# Reshaping a nanobody interface with a ferritin-like diiron protein

The target was a ferritin-like diiron domain-containing protein.

Target sequence: MKDLKGTKTEKNLMEAFAGESQARNKYTYFASKAKKEGYEQIASIFLETAENEKEHAKLHFKKLEGIGNTIDNLKAAAAGENFEWTEMYPRMAKDAREEGFEEIAKMFEGIAEIEKGHEARYQKLLKI

Starting nanobody (numbered sequentially, not by an antibody scheme): EVQLVESGGGLVQAGGSLRLSCVASGISIRRDILAWYRQPPGNERDWVATINLLNTYYADSVKGRFTVSRDNAKNTLYLQMNSLEPEDTATYYCWDRTNRIWGQGTLVTVSS

The predicted pose of the binder on its target:
């Protein structure tokens, strides 16, 4: 199989995965709003479309070879959570605070604490 | 046996460029979260760059000058270092965060 690395196709698959994943999440939030406003059919359409976007994202992620066996996926998940709470969110919080966005900085720090817990849970599963 | 082996370090004049390589054996790095760290003489290891399946991330001190990449066919992680400054002098280590494996390091010295 031809290596995707460095190709436009790889970049396009990453972009498509990101876009479909964002759309899926946004549509679930739109559905929640529609339901609160009494638009049950519109809420159902948003949820159905969100499910389609999830399946599209999965197709792209599979082409990027993002899914391994369960042990591989647990290692990947644990590493991702570790990166997020040790490096990504602390940097983002620092930047937000320096720019005067104190509430956003605190939100990033709070999420980092949650991701630390997620990593610990995945690490426990790897010991089973 | 699983190993990460860095190479490509050396002496370079300020303003110059180097490309570091980190070859993995015994594992595939295709889906791994990989990083470069550096340890200046007499100091702690500092984070330089991270690459995962979807994204790359850089420390502020190297952003715009360094580029991390990988080549799955060669099972190799790269760090392209441009516009080198004396402050970039350090031992550079690759790290596989997914498998928790460090390389042994390669020395980069940037002279004035």
């Amino acid at each position: 199989m031809k290596d995707l690395k460095g190709t436009k196709t790889e970049k396009n698959l990453m972009e498509a995965f990101a876009g479909e994943s964002q759309a899926r999440n946004k549509y679930t939030y739109f559905a929640s709003k529609a339901k609160k406003e009494g638009y049950e059919q519109i809420a159902s359409i948003f949820l159905e479309t969100a499910e389609n976007e999830k399946e599209h994202a999965k197709l792209h992620f599979k082409k990027l070879e993002g899914i391994g066996n369960t042990i591989d996926n647990l290692k990947a998940a644990a590493a991702g959570e570790n990166f997020e709470w040790t490096e990504m969110y602390p940097r983002m919080a620092k930047d937000a605070r320096e720019e005067g966005f104190e509430e956003i900085a605190k939100m990033f720090e709070g999420i980092a604490e949650i991701e630390k817990g997620h990593e610990a849970r995945y690490q426990k599963l790897l010991k089973i | 046996e699983v190993q990460l082996v860095e190479s490509g370090g050396g002496l370079v004049q300020a303003g110059g460029s180097l490309r570091l390589s980190c070859v993995a054996s015994g594992i595939s790095i295709r889906r791994d979260i990989l990083a470069w760290y550096r340890q200046p003489p007499g100091n702690e290891r500092d984070w330089v760059a991270t690459i995962n399946l979807l994204n790359t991330y850089y420390a502020d001190s190297v952003k715009g000058r360094f580029t991390v990449s990988r080549d799955n066919a060669k099972n190799t992680l790269y760090l392209q270092m441009n516009s080198l400054e004396p402050e970039d002098t350090a031992t550079y280590y690759c790290w596989d965060r997914t498998n928790r494996i460090w390389g042994q390091g390669t020395l980069v010295t940037v002279s004035s």

Every structure and binding outcome here came from computation rather than experiment.

## The CDR loops along the target helices

The first mutant combined L53F in CDR2 with T98Y in CDR3. In the parent sequence, L53 lay against target F61, and T98 against target K75. The prediction: a worse binder. The mutant could not be placed reliably on the target, so its contacts were unknown. Both mutations added aromatic bulk, which one or both sites may have lacked room for.

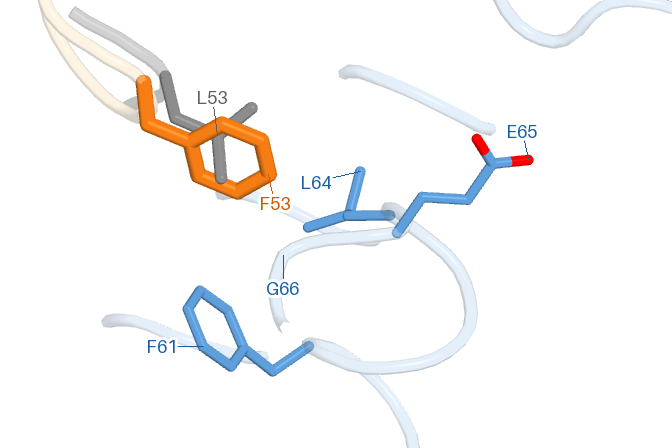
L53F near target F61, L64 and E65, with the old side chain in gray, the new one in orange and target residues in blue. Only one of the repeated predictions is pictured each time, with dashes for its possible hydrogen bonds; a bond that most other predictions lack is treated as absent in the text.

Next came T98K and R100S, both in CDR3. T98 touched target K75, while R100 formed a salt bridge with target E119. Introducing the pair was predicted to lower binding sharply, and no dependable pose emerged. A lysine beside K75 could have been repelled, and serine could not replace the salt bridge, but the two effects were not separated.

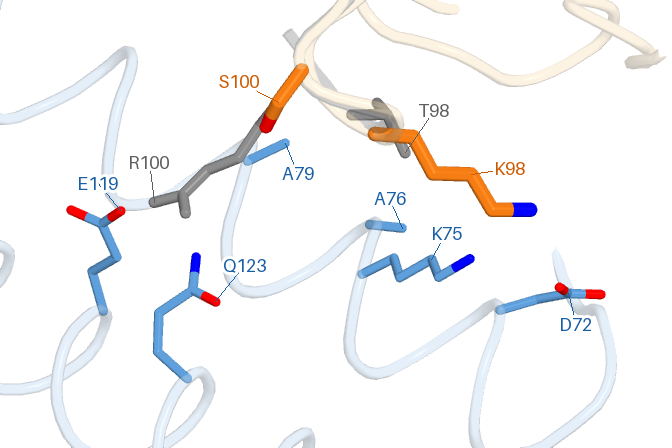
T98K and R100S laid onto the parent's pose, near target K75, A79 and E119.

I33T and L54Q made two hydrophobic positions polar. I33 in CDR1 rested on target A79, and L54 in CDR2 on target M14 and F17. By prediction, these mutations left the binder holding the target less tightly. The pose was uncertain, though a polar amide would plausibly be a poor partner for methionine and phenylalanine.

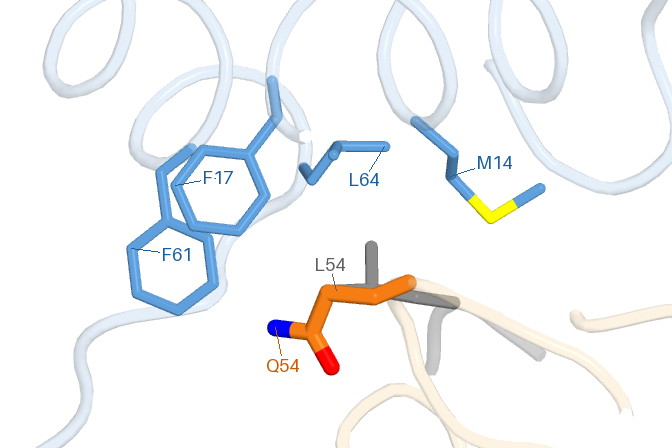
L54Q near target M14, F17 and L64.

T50W was paired with R97K. T50 in CDR2 touched target F83, while R97 in CDR3 lay across target A79, N82 and F83 and hydrogen-bonded to N82. The computed result: a much worse binder, with no trustworthy pose. Tryptophan may have crowded F83, or lysine may have covered this surface less well than arginine with its flat guanidinium group.

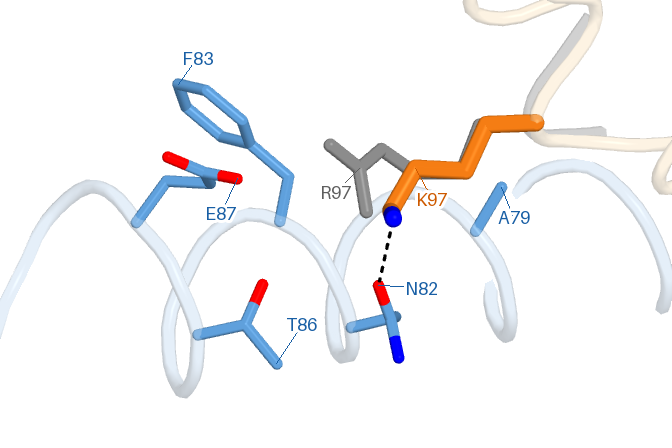
R97K near target A79, N82 and F83.

## CDR1 and the target loop at E65

The next mutant carried R30Y and Y57T. R30 in CDR1 leaned on target E65 and formed a salt bridge with it, and Y57 in CDR2 met target F83. Introducing these mutations lowered predicted binding. Without a reliable model, the cause could only be inferred: one mutation removed a charge pair, and the other an aromatic contact.

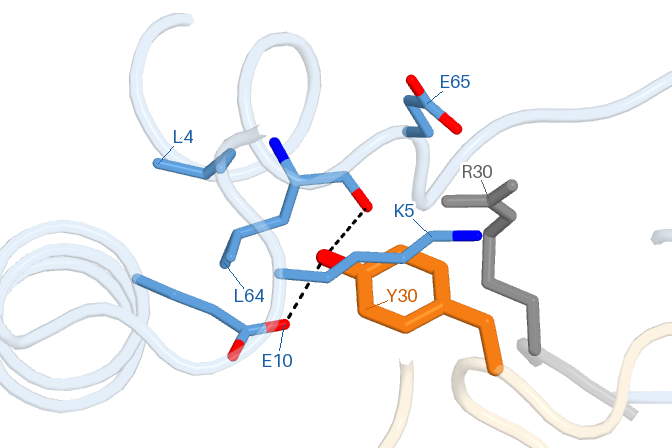
R30Y near target K5, E10 and E65.

R31Y came with N99Q. R31 in CDR1 sat against target G66 and paired with target D72, whereas N99 in CDR3 only grazed target K75. The mutations probably left the binder attached far less tightly, according to the prediction. No clear pose was found. A rigid ring may have fitted poorly beside the target loop, although the longer glutamine could also have contributed.

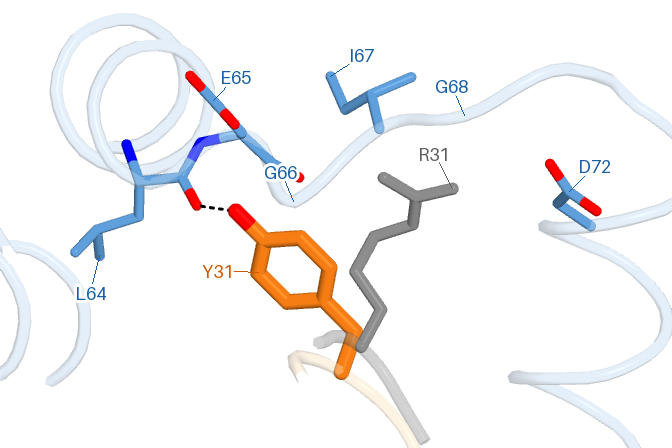
R31Y near target E65, G66 and D72.

R30E and L53Y changed the residues that contacted target E65 and F61, respectively. The modelled outcome: a much weaker binder. Its position on the target was unresolved. Glutamate would be expected to repel E65 where arginine had attracted it, and tyrosine again put a ring at binder position 53.

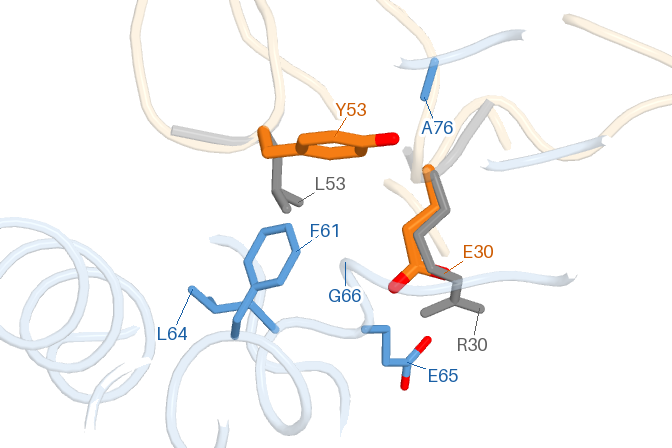
L53Y and R30E laid onto the parent's pose, near target F61, L64 and E65.

R31H was combined with Y57F. R31 contacted target G66 and D72, and Y57 lay on target F83. Introducing both was predicted to reduce binding, and the mutant had no convincing pose. Phenylalanine kept the ring and lost only a hydroxyl, so the shorter, mostly neutral histidine was a plausible cause, though it was not tested alone.

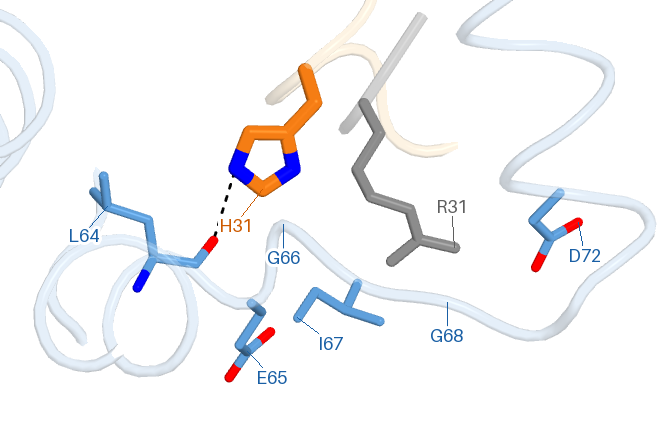
R31H near target E65, G66 and D72.

## CDR2 and the target patch at M14 and F17

L54I and R100K were both conservative mutations. L54 covered target M14 and F17, and R100 paired with target E119. In the prediction, they left the binder holding on about as tightly, and the parent sequence was retained. I54 kept the contacts of leucine. K100 lost the salt bridge and merely brushed target Q123, while framework residue W47 gained contact with target F83. The E119 bridge therefore seemed dispensable here, or its loss was offset.

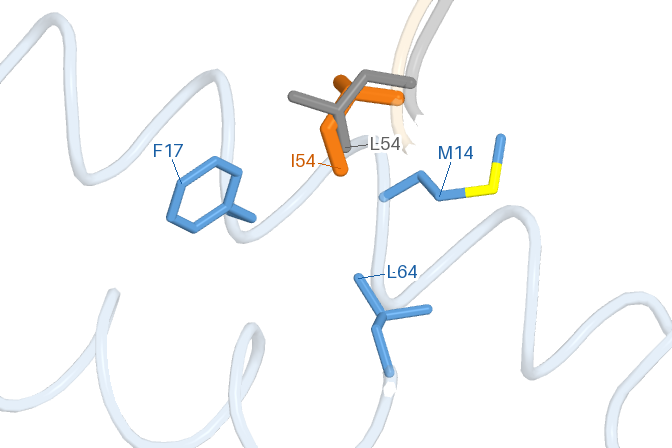
L54I near target M14, F17 and L64.

L54M and R97M placed methionine at two sites, replacing the leucine on target M14 and F17 and the arginine on target A79, N82 and F83. The prediction: a far worse binder. No pose could be trusted. Methionine lacks both the branching of leucine and the flat end of arginine, so shape may have mattered more than hydrophobicity alone.

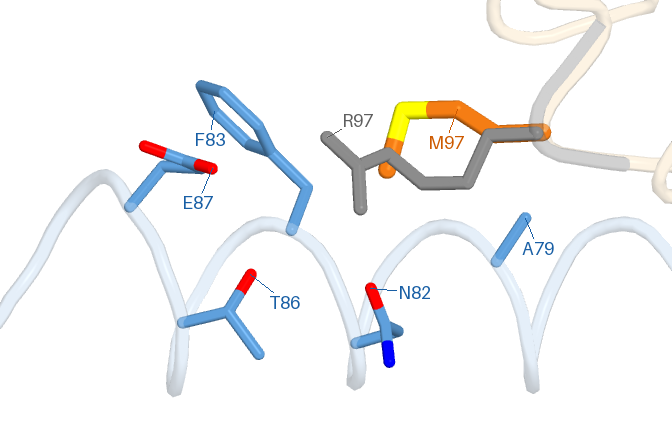
R97M near target A79, N82 and F83.

L54F and R97K altered the same two residues, which faced target M14 and F17 and the surface around target N82. Introducing them cut predicted binding steeply, again without a settled pose. Both mutants containing R97K had now fared very poorly, which cast suspicion on the lysine, although each also carried a bulky new ring.

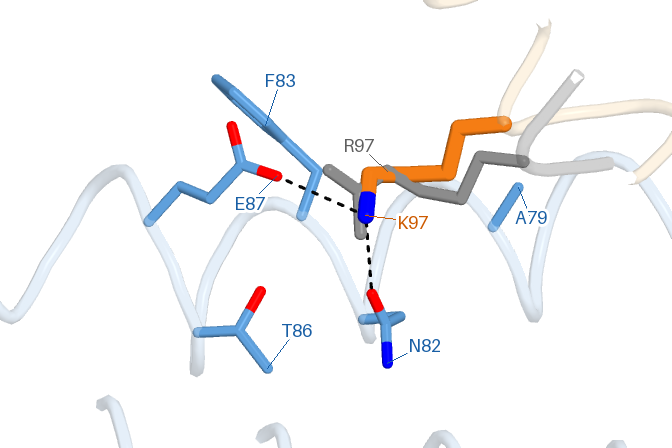
R97K, from the mutant with L54F, near target A79, N82 and F83.

## The target surface around A79 and F83

R31V and I33T shortened two CDR1 side chains. R31 had contacted target G66 and D72, and I33 had rested on target A79. The pair probably left binding about as tight, the prediction suggested, and was not carried forward. V31 only skimmed target E65, and T33 only skimmed A79. Elsewhere, binder W47 reached target F83, binder R70 moved away from the like-charged target K5, and binder K63 approached the like-charged target R91.

In hindsight, the D72 salt bridge looked nonessential, so ring shape might better explain the results with R31Y and R31H. Tolerance of I33T here also pointed to L54Q as the likelier problem in their shared mutant.

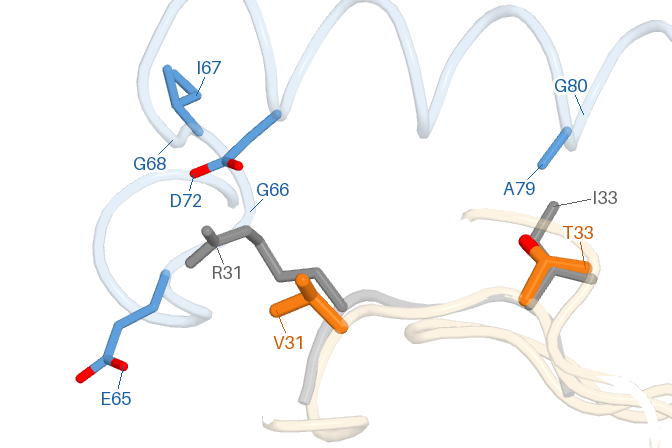
R31V and I33T near target E65, G66, D72 and A79.

I33L was paired with R97Y. I33 touched target A79, and R97 spanned target A79, N82 and F83, with its hydrogen bond to N82. The computed verdict: a better binder, which became the parent sequence. L33 and Y97 each lay against both A79 and F83, and the hydrogen bond was gone. Binder W47 gained target F83 and R91, binder Y57 gained target M88, and binder R70 no longer sat near target K5.

Fuller packing around F83 was the likely benefit, though neither mutation could be credited alone. Tyrosine and arginine both offer a flat face, which lysine and methionine lack, and this may have been what position 97 needed.

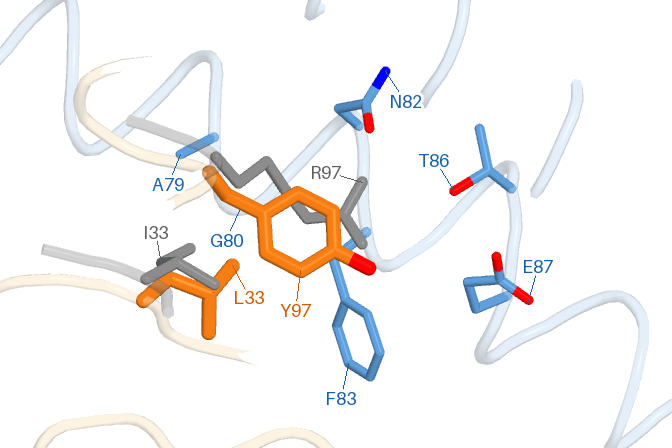
R97Y and I33L near target A79, N82 and F83.

## CDR2 between target M14 and E84

The next mutant added R31H and L53P. In the new parent sequence, R31 lay along target E65 and G66, hydrogen-bonded to the E65 backbone and paired with target D72. L53 nestled against target M14, F61 and L64. Introducing these mutations was predicted to weaken binding greatly, and the mutant could not be positioned with confidence. Histidine again put a ring at position 31, while proline may have distorted CDR2 and shortened its hydrophobic reach.

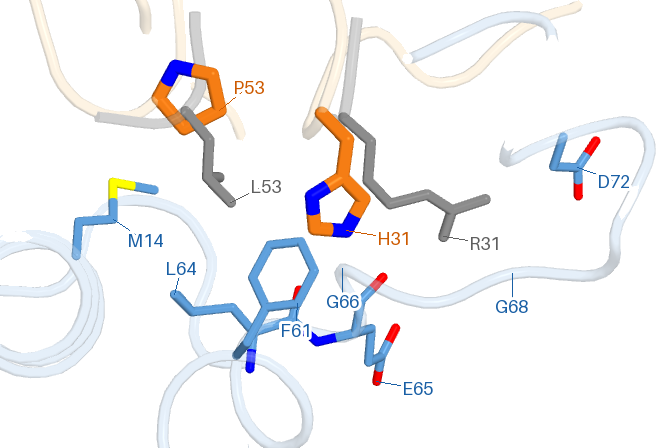
R31H and L53P near target M14, F61, E65 and G66.

N52R and L53M changed neighbors in CDR2. N52 had no consistent contact with the target, while L53 touched target M14, F61 and L64. Together they left the binder gripping far more tightly in the prediction, and this mutant became the parent sequence. R52 lay on target F83 and formed a salt bridge with target E84, while M53 settled on target M14 and F17. Binder L54 traded target F17 for E15. In CDR1, R30 gained contact with target E10, and R31 formed a salt bridge with target E65.

Arginine plausibly put an idle position to work through both packing and charge. Flexible methionine may have fitted where the rings of phenylalanine, tyrosine and proline did not. Their separate contributions remained unknown.

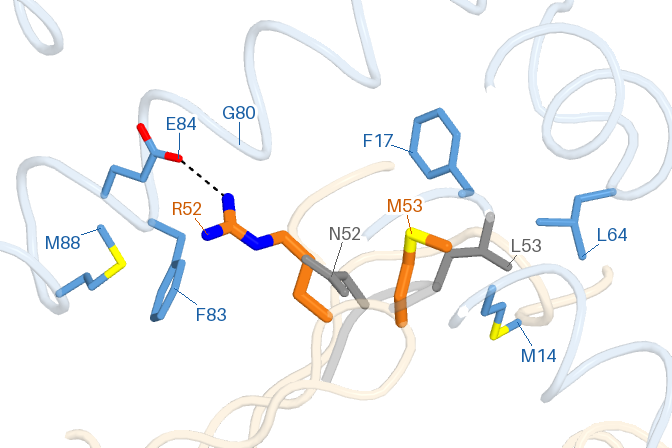
L53M and N52R near target M14, F17, F83 and E84.

## The contacts of CDR1 and CDR3

L33I restored the starting residue at position 33 and came with R100H. L33 touched target A79 and F83, and R100 lay on target N82 while pairing with target E119. The predicted result: a much worse binder. I33 still contacted A79 and F83, but H100 only brushed target Q123. Binder R30 also lost its packing on target E10, and binder W47 lost target F83. Losing the R100 contacts may have mattered, yet lysine had earlier given up the E119 bridge at no clear cost, so the contacts did not fully explain the drop.

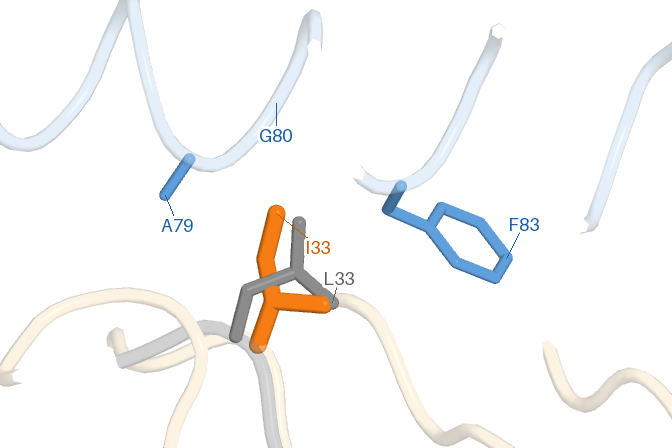
L33I near target A79, G80 and F83.

R30K was combined with Y58W in CDR2. R30 lay against target K5 and E10 and formed salt bridges with target E10 and E65, whereas Y58 scarcely reached target R91. Introducing the pair lowered predicted binding by a wide margin. K30 kept only the E65 bridge, and W58 remained marginal. Binder R52 slipped off target F83, and binder M53 off target F17. Closer packing of binder Y37 on target E87, and the departure of binder D60 from the like-charged target E98, did not compensate. Arginine's broad charged group probably spanned the two glutamates better than lysine could, though an effect of Y58W was not excluded.

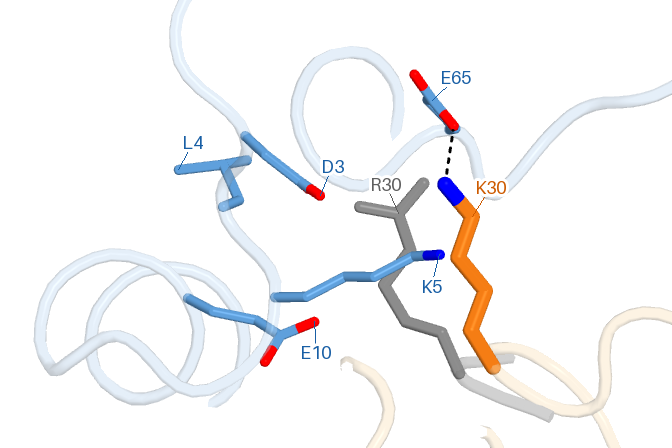
R30K near target K5, E10 and E65.

## The interface as a whole

The best design carried I33L, N52R, L53M and R97Y. It was predicted to bind far better than the starting nanobody, with a confidently modelled interface.

Final sequence: EVQLVESGGGLVQAGGSLRLSCVASGISIRRDLLAWYRQPPGNERDWVATIRMLNTYYADSVKGRFTVSRDNAKNTLYLQMNSLEPEDTATYYCWDYTNRIWGQGTLVTVSS

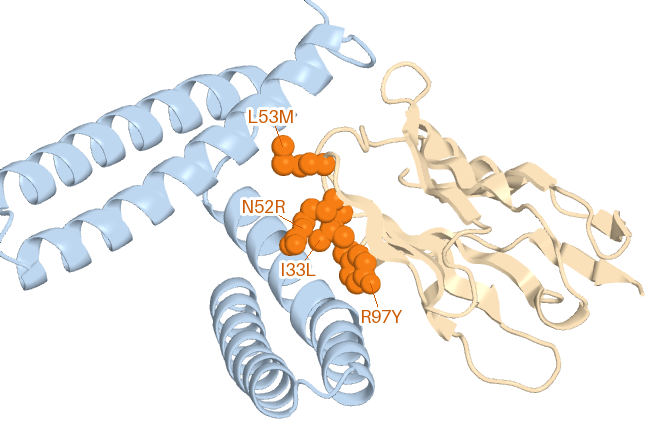
The final complex, with the target in pale blue, the binder in pale orange and the side chains that differ from the start as orange spheres.

The predictions favored a binder that surrounded target F83. Binder L33, W47, T50, R52, Y57 and Y97 all met this residue, with L33 and Y97 also covering target A79. Position 97 appeared to need a flat side chain rather than lysine or methionine. At the target's M14 and F17 patch, the favored residues were hydrophobic but not aromatic: methionine at binder position 53, and leucine or isoleucine at 54.

Around these patches, the predictions favored arginines facing target glutamates: R30 with E10 and E65, R31 with E65, R52 with E84, and R100 with E119. Every mutant that replaced R30 fared worse, whereas valine at 31 and lysine at 100 were tolerated in the starting design. The binder's framework added hydrogen bonds from Y37 to target E87 and from N72 to target E10, along with a salt bridge from D60 to target K94.

The predictions disfavored mutants with rings at binder positions 31 or 53, glutamine at 54, tryptophan at 50, tyrosine or lysine at 98, or serine or histidine at 100. Because every mutant carried two mutations, each of these preferences remained an inference from pairs.